The target is molybdopterin converting factor subunit 1 from an Alphaproteobacteria bacterium.

Target sequence: MKVKYFAWLRQKVGTSEEDVSPPSDVATVQDLVTWLSAQSARHADAFSEAKVFGAAIDKKVATFATPIAGASEVAFFPPFTGG

Starting minibinder: SIMNEIEEYGKKQYGNEIEVEVFDYDDDNYALLIYMIGPGGEFDESYIEYPSPYKSEKVKKPKSVEEIKKIVDEAVEEIKKELQ

Structure prediction before any mutation:
Amino acid sequence: MKVKYFAWLRQKVGTSEEDVSPPSDVATVQDLVTWLSAQSARHADAFSEAKVFGAAIDKKVATFATPIAGASEVAFFPPFTGG
Amino acid sequence: SIMNEIEEYGKKQYGNEIEVEVFDYDDDNYALLIYMIGPGGEFDESYIEYPSPYKSEKVKKPKSVEEIKKIVDEAVEEIKKELQ
């Protein structure tokens, strides 16, 4: 699957996107964040500082509890304002 | 798709300066993310110590090409004003 990073997340991780193959026990967006955080010091820094960020699965905004099975792409970005 | 049209308009109009990304938020709204591109288009180390200028907002789903242009152009204008 592809993971995309936007805004300050991109700057922290050091890339705009990457291809990953998480183990089958990585089931939700939160599990993916935890697994990515273990991949490098830059990932851990991007996700570890009590920062608020959102996610989308295949261009649809999701929650951290949302399953990722069958997803082609997961994106991480700053929170959206408005509404 | 409408999301693709918004992103493509942003690339056509501002592709050297900004990136436009659109996500489906709910039945009535998109989530719009617009931000500055650094040299090379992916990462700009000049923004490491300061947050990159960006807009992240819910926007009502446009019903016309003119509304697509307005959504993108207004967000870019706000980003540029924040730089000044």
């Amino acid at each position: 699957m592809k993971v995309k990073y936007f805004a300050w997340l991109r700057q922290k991780v050091g890339t705009s996107e990457e291809d990953v193959s998480p183990p089958s026990d990585v089931a939700t967006v939160q599990d993916l964040v935890t697994w990515l955080s273990a991949q490098s010091a830059r990932h851990a820094d991007a996700f570890s500082e009590a920062k608020v960020f959102g996610a989308a699965i295949d261009k649809k905004v999701a929650t951290f509890a949302t399953p990722i099975a069958g997803a082609s792409e997961v994106a991480f970005f700053p929170p959206f304002t408005g509404g | 798709s409408i999301m693709n049209e918004i992103e493509e308009y942003g690339k056509k109009q501002y592709g050297n300066e900004i990136e436009v990304e659109v996500f489906d938020y709910d039945d009535d709204n998109y989530a719009l993310l617009i931000y500055m591109i650094g040299p090379g288009g992916e990462f700009d180390e000049s923004y490491i110590e300061y947050p990159s200028p960006y807009k992240s907002e819910k926007v009502k789903k446009p019903k016309s090409v003119e509304e697509i242009k307005k959504i993108v152009d207004e967000a870019v204008e706000e980003i540029k004003k924040e730089l000044q």

All structures and changes in binding described here are computed, and none has been checked by measurement.

The variant carrying Met3Glu, Glu21Val and Leu33Val is predicted to perform on par with the starting design, which remains the reference. Binder position 3 gives up a glancing contact with target Lys59. On the first strand, Val21 still lies against target Phe6 but cannot keep the salt bridge to Lys59. On the second, Val33 meets target Phe77 instead of Phe6, so that position stays in a hydrophobic setting.

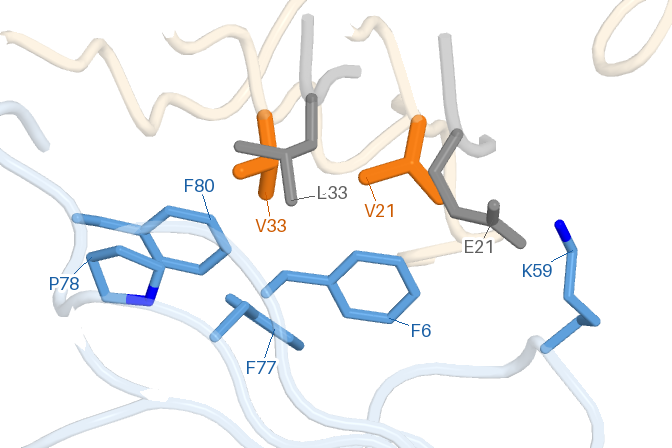
Leu33Val and Glu21Val near target Phe6, Lys59 and Phe77, with old side chains gray, new ones orange and target residues blue. Throughout, dashed lines are the polar contacts of just the one model drawn; the text goes by what most predictions agree on, which may be fewer bonds.

If Glu19Ser, Glu21Asp and Tyr50Gln are tested together, they should come out level with the reference. Binder positions 19 and 50 lose only faint contacts, with target Arg10 and Gln11 respectively. The shorter Asp21 keeps its charge and its contact with target Phe6, but no longer pairs with Lys59. That salt bridge appears dispensable, and the reference is unchanged.

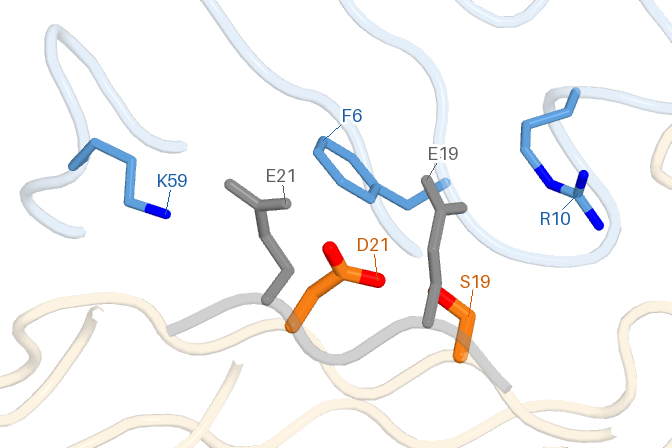
Glu21Asp and Glu19Ser with target Phe6, Arg10 and Lys59.

Predicted binding strength with Phe23His, Tyr54Met and Ser56Ala is lower than for the reference. Binder Phe23, on the first strand, nestles among target Phe6, Ala56, Lys59, Ala75, Phe77 and Phe80, whereas the smaller, more polar histidine retains only Ala56 and Lys59. Met54 keeps the tyrosine's contacts with target Ala7 and Pro78 and adds Phe6, while Ala56 loses a hydrogen bond to the target's Pro79 backbone. The lost aromatic packing at 23 is a plausible cause, though this variant cannot separate the swaps. None is kept.

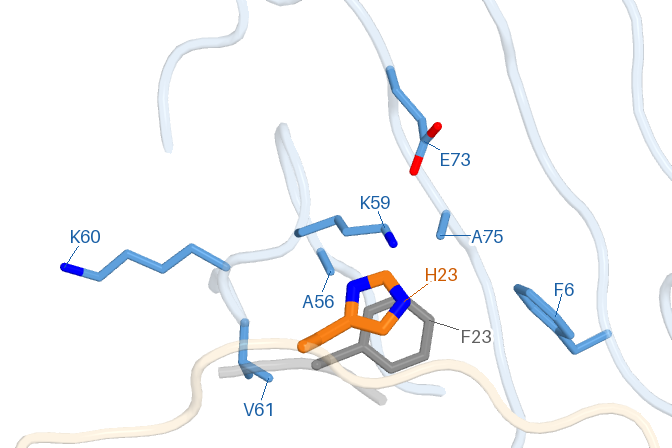
Phe23His with target Phe6, Ala56, Lys59 and Ala75 among the surrounding residues.

Introduced into the reference, Tyr35Glu produces a predicted gain in binding. The tyrosine, on the binder's second strand, rests against target Phe6 and Arg10 and hydrogen-bonds to the arginine. Glutamate forms a salt bridge with Arg10 instead, and also contacts target Ala7 and accepts a hydrogen bond from its backbone. A carboxylate probably suits this spot because it satisfies both a positive side chain and a backbone amide. This variant becomes the reference.

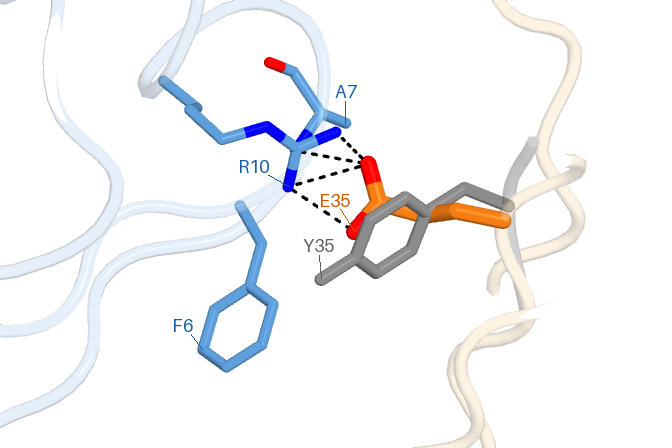
Tyr35Glu with target Phe6, Ala7 and Arg10.

Following Leu33Lys, the binder is expected to hold the target less tightly. Binder Leu33 sits against target Phe6, while the lysine shifts to Phe77. The binder's third strand also loses hydrogen bonds to the backbone of target Pro79 and Thr81. Valine made a similar shift without an evident penalty, so the likelier problem is a charge placed among aromatic rings. Leucine stays.

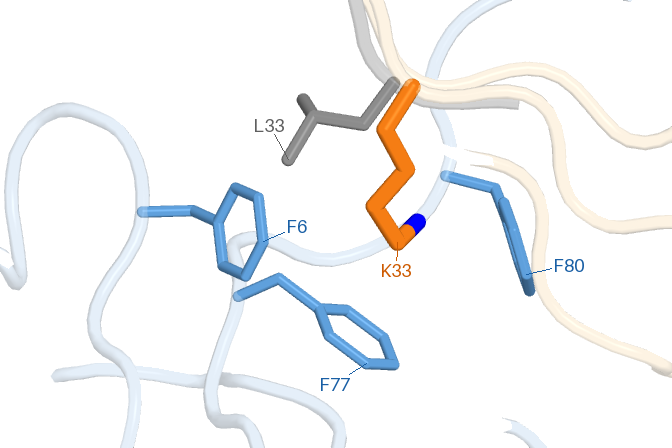
Leu33Lys with target Phe6, Phe77 and Phe80.

Against the target, the Glu57Ile variant is modelled as performing on par with the reference. Either side chain on the binder's third strand only grazes target Phe80 and Thr81, so the added hydrophobic surface seems to find little to cover. The swap is not carried forward.

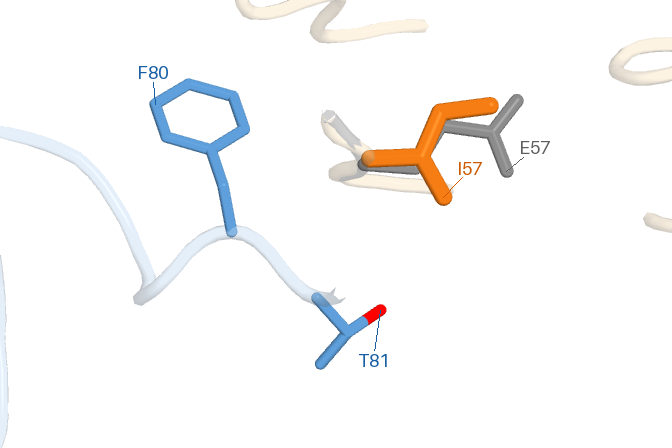
Glu57Ile with target Phe80 and Thr81.

In the predictions, Glu21Gln comes out level with the reference. Binder Glu21 forms salt bridges with target Lys4 and Lys59 here, but also lies near the like-charged Glu73. Neutral glutamine gives up attraction and repulsion together, which may roughly cancel, and it keeps the contact with target Phe6, as valine and aspartate did. Glu21 is retained.

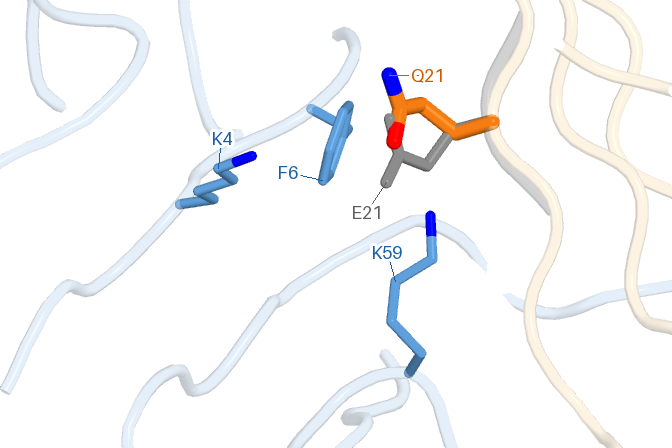
Glu21Gln with target Lys4, Phe6 and Lys59.

Computed binding strength for the Glu49Gln variant seems level with the reference. This binder loop position has no lasting contact with the target in either form, so removing its charge has little to act on. The reference stands.

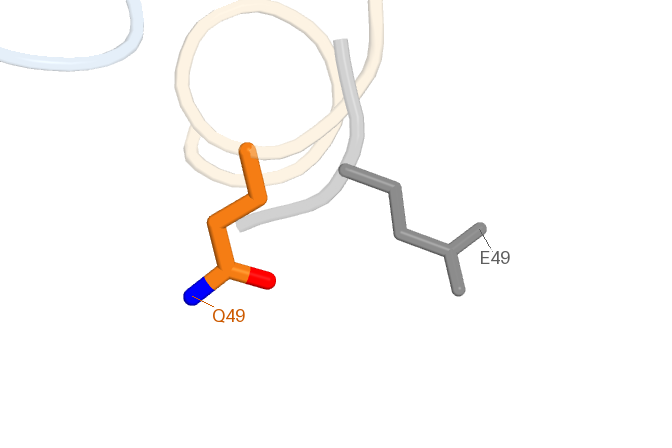
Glu49Gln, with the old binder laid onto the new pose and no target residue near enough to draw.

Introduced alone into the reference, Ser56Ala yields a predicted gain in binding. Binder position 56, on the third strand, loses the hydrogen bond from its hydroxyl to the target's Pro79 backbone, but keeps its contact with Phe80 and its backbone bonds to Thr81. No new contact explains the gain, although a methyl group may sit more comfortably than a hydroxyl beside an aromatic ring. This result suggests that the earlier loss involving Ser56Ala came from the swaps at 23 or 54. The variant becomes the reference.

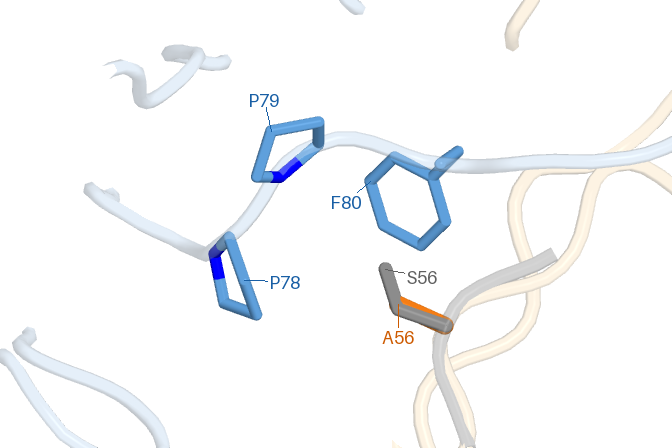
Ser56Ala with target Pro78, Pro79 and Phe80.

After Ala75Ser, the binder is predicted to hold the target as tightly as the reference does. The position lies in the binder's second helix, and neither residue engages the target. The swap is left out.

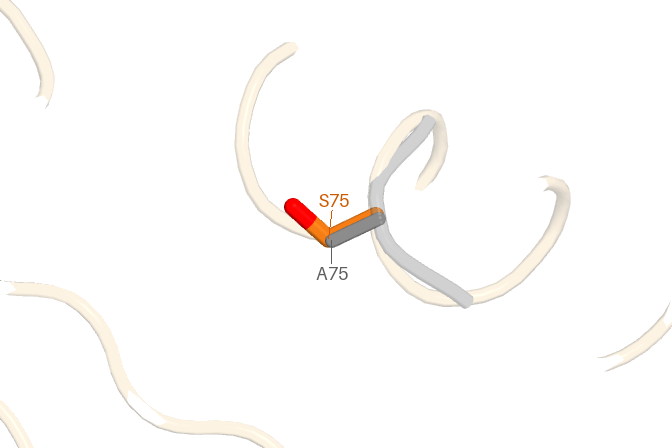
Ala75Ser, with no target residue close enough to show.

The Glu35Phe variant is predicted to perform worse than the reference. The binder's new ring touches target Phe6, Ala7 and Arg10, but it can form neither the salt bridge to Arg10 nor the hydrogen bond to the Ala7 backbone. Binder Glu19 picks up a salt bridge to that arginine, apparently without making up the difference. As the comparison with tyrosine suggested, polar pairing seems worth more here than aromatic bulk, and Glu35 stays.

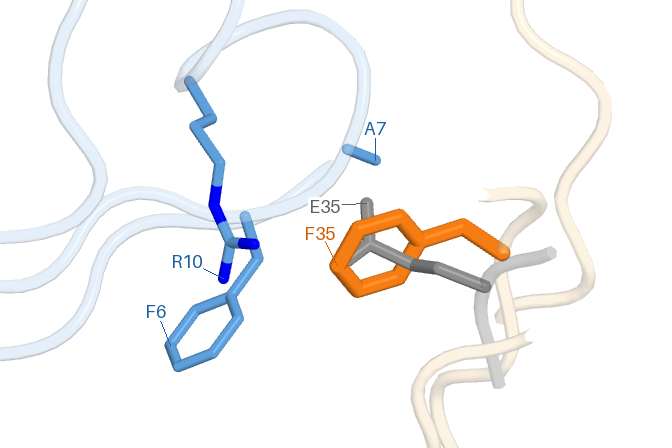
Glu35Phe with target Phe6, Ala7 and Arg10.

Tested together, Ile34Val, Met36Phe and Pro62Lys should come out far ahead of the reference, according to the predictions. Binder positions 34, on the second strand, and 62, in a loop, stay clear of the target before and after. Position 36, previously out of contact, now has a backbone hydrogen bond to target Arg10, and binder Ile37 settles against the same arginine. Binder Glu21 also gains a salt bridge to target Lys4, and binder Lys58 a hydrogen bond to the target's Gly82 backbone.

The new side chains make no direct contacts, so they may act by adjusting the binder's own packing and the way its sheet meets the target. No single swap can be credited, and all three enter the new reference.

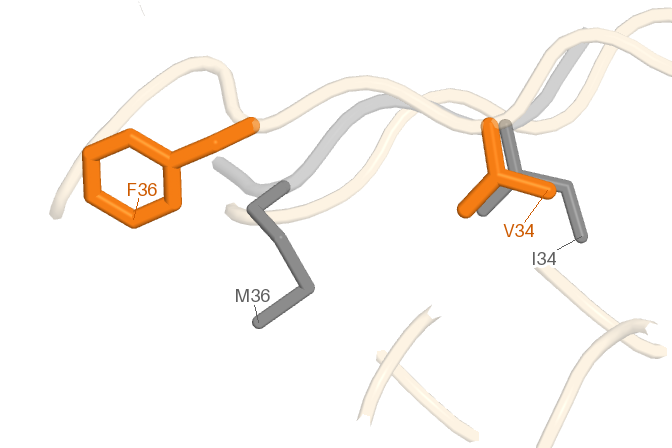
Met36Phe and Ile34Val, with no target residue within drawing range.

Binding strength for the Tyr47Pro variant is computed to be level with the reference. Binder Tyr47, in a loop, makes a backbone hydrogen bond to target Gln11 that disappears with proline. Bonds from binder Ser52 to Gln11 and from binder Lys58 to target Gly82 also go. These peripheral bonds seem to contribute little, and the reference is unchanged.

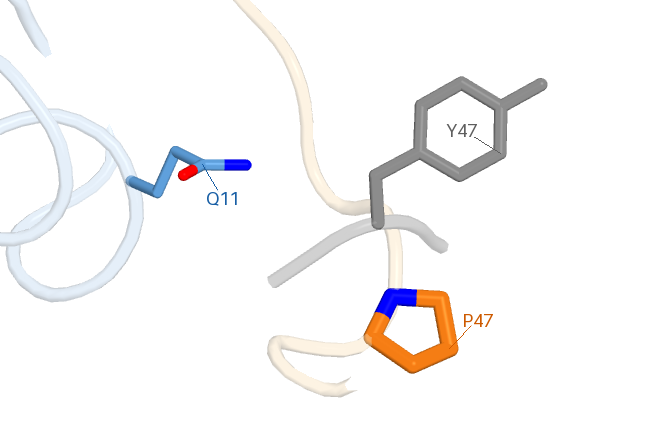
Tyr47Pro with target Gln11.

Introduced into the reference, Glu7Asp, Glu35Trp and Phe43Tyr produce a large predicted loss in binding. In the binder's first helix, the shorter Asp7 loses the salt bridge to target Lys59, and the backbone bond from binder Val22 to that lysine goes too. Trp35 lies against target Ala7 and Arg10 without the glutamate's hydrogen bond or salt bridge. Binder loop position 43, formerly just brushing target Arg10 and Gly14, now contacts Arg10 and Gln11 and bonds to the Gln11 backbone.

The loss fits the earlier results for aromatic residues at 35, but the other swaps may contribute to its size. All are discarded.

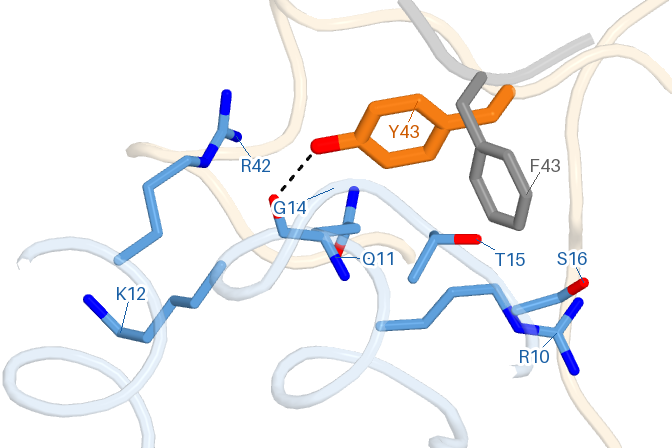
Phe43Tyr with target Arg10, Gln11, Gly14 and their neighbours.

Following Tyr54Lys, the binder is expected to bind less tightly. On its third strand, both side chains touch target Ala7 and Pro78, but a flexible, charged lysine probably covers this nonpolar patch less well than a flat ring. Binder Glu35 also shifts from target Phe6 to Ala7, and binder Phe36 loses its backbone bond to target Arg10. Tyr54 is kept.

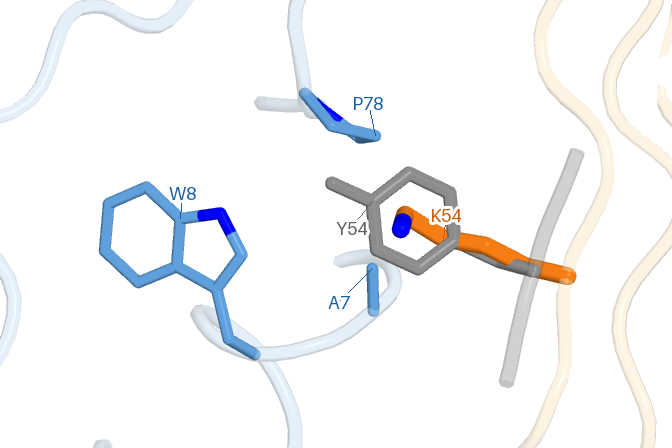
Tyr54Lys with target Ala7, Trp8 and Pro78.

The variant with Leu33Phe, Phe43Arg and Ser52Pro performs worse than the reference in the predictions. Binder Phe33 adds target Ala7 and Pro78 to the leucine's contacts with Phe6 and Phe80. Arg43 loses the light contact with target Arg10 and Gly14, and Pro52 gives up the serine's hydrogen bonds to target Gln11. The backbone bond between binder Phe36 and target Arg10 is lost again. Crowding at 33, a positive charge near Arg10 or a stiffened loop could each be responsible, and none of the swaps is kept.

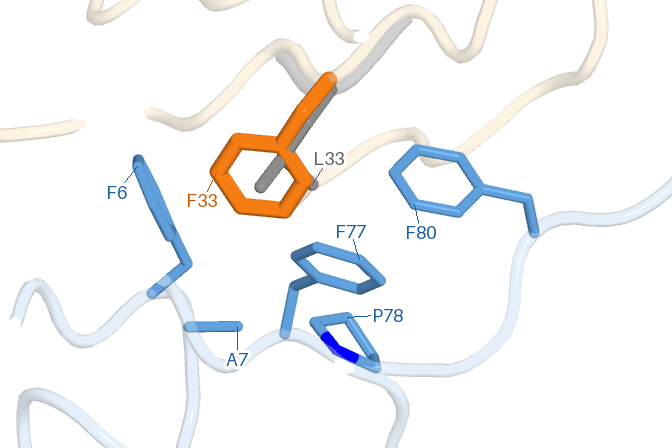
Leu33Phe with target Phe6, Ala7, Phe77, Pro78 and Phe80.

The best design overall carries Ile34Val, Tyr35Glu, Met36Phe, Ser56Ala and Pro62Lys. It is predicted to bind far better than the starting design, with a confidently modelled interface.

Final sequence: SIMNEIEEYGKKQYGNEIEVEVFDYDDDNYALLVEFIGPGGEFDESYIEYPSPYKAEKVKKKKSVEEIKKIVDEAVEEIKKELQ

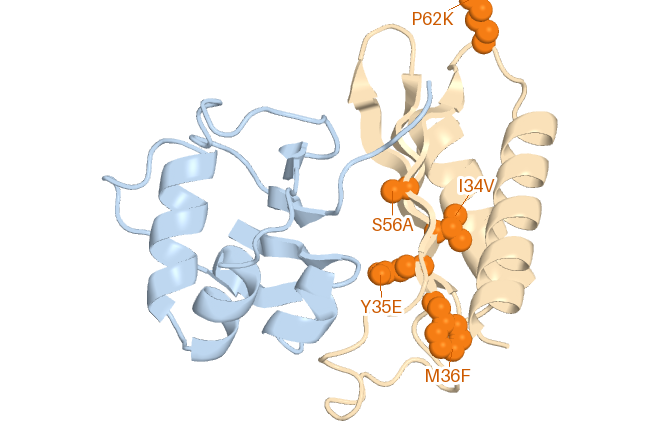
The final complex, with the target pale blue, the binder pale orange and side chains that differ from the start as orange spheres.

The predictions favor a binder that covers the target's Phe6, Phe77 and Phe80 with hydrophobic side chains, here Phe23 and a medium-sized aliphatic residue at 33, and lays the ring of Tyr54 over target Ala7 and Pro78. Backbone hydrogen bonds flank this patch, from binder Val22 and Asp24 to target Lys59 and Val61, and from binder Ala56 and Lys58 to target Thr81. Alanine is preferred to serine at 56, and glutamate is preferred at 35, where it pairs with target Arg10 and the Ala7 backbone. Val34, Phe36 and Lys62 are favored as a set, although their side chains do not reach the target.

Binder positions 21, 47, 49, 57 and 75 tolerate the swaps tried. The changes to avoid are aromatic residues at 35 and lysine at 33 or 54. Histidine at 23 and aspartate at 7 are also suspect, though each was tried only alongside other swaps.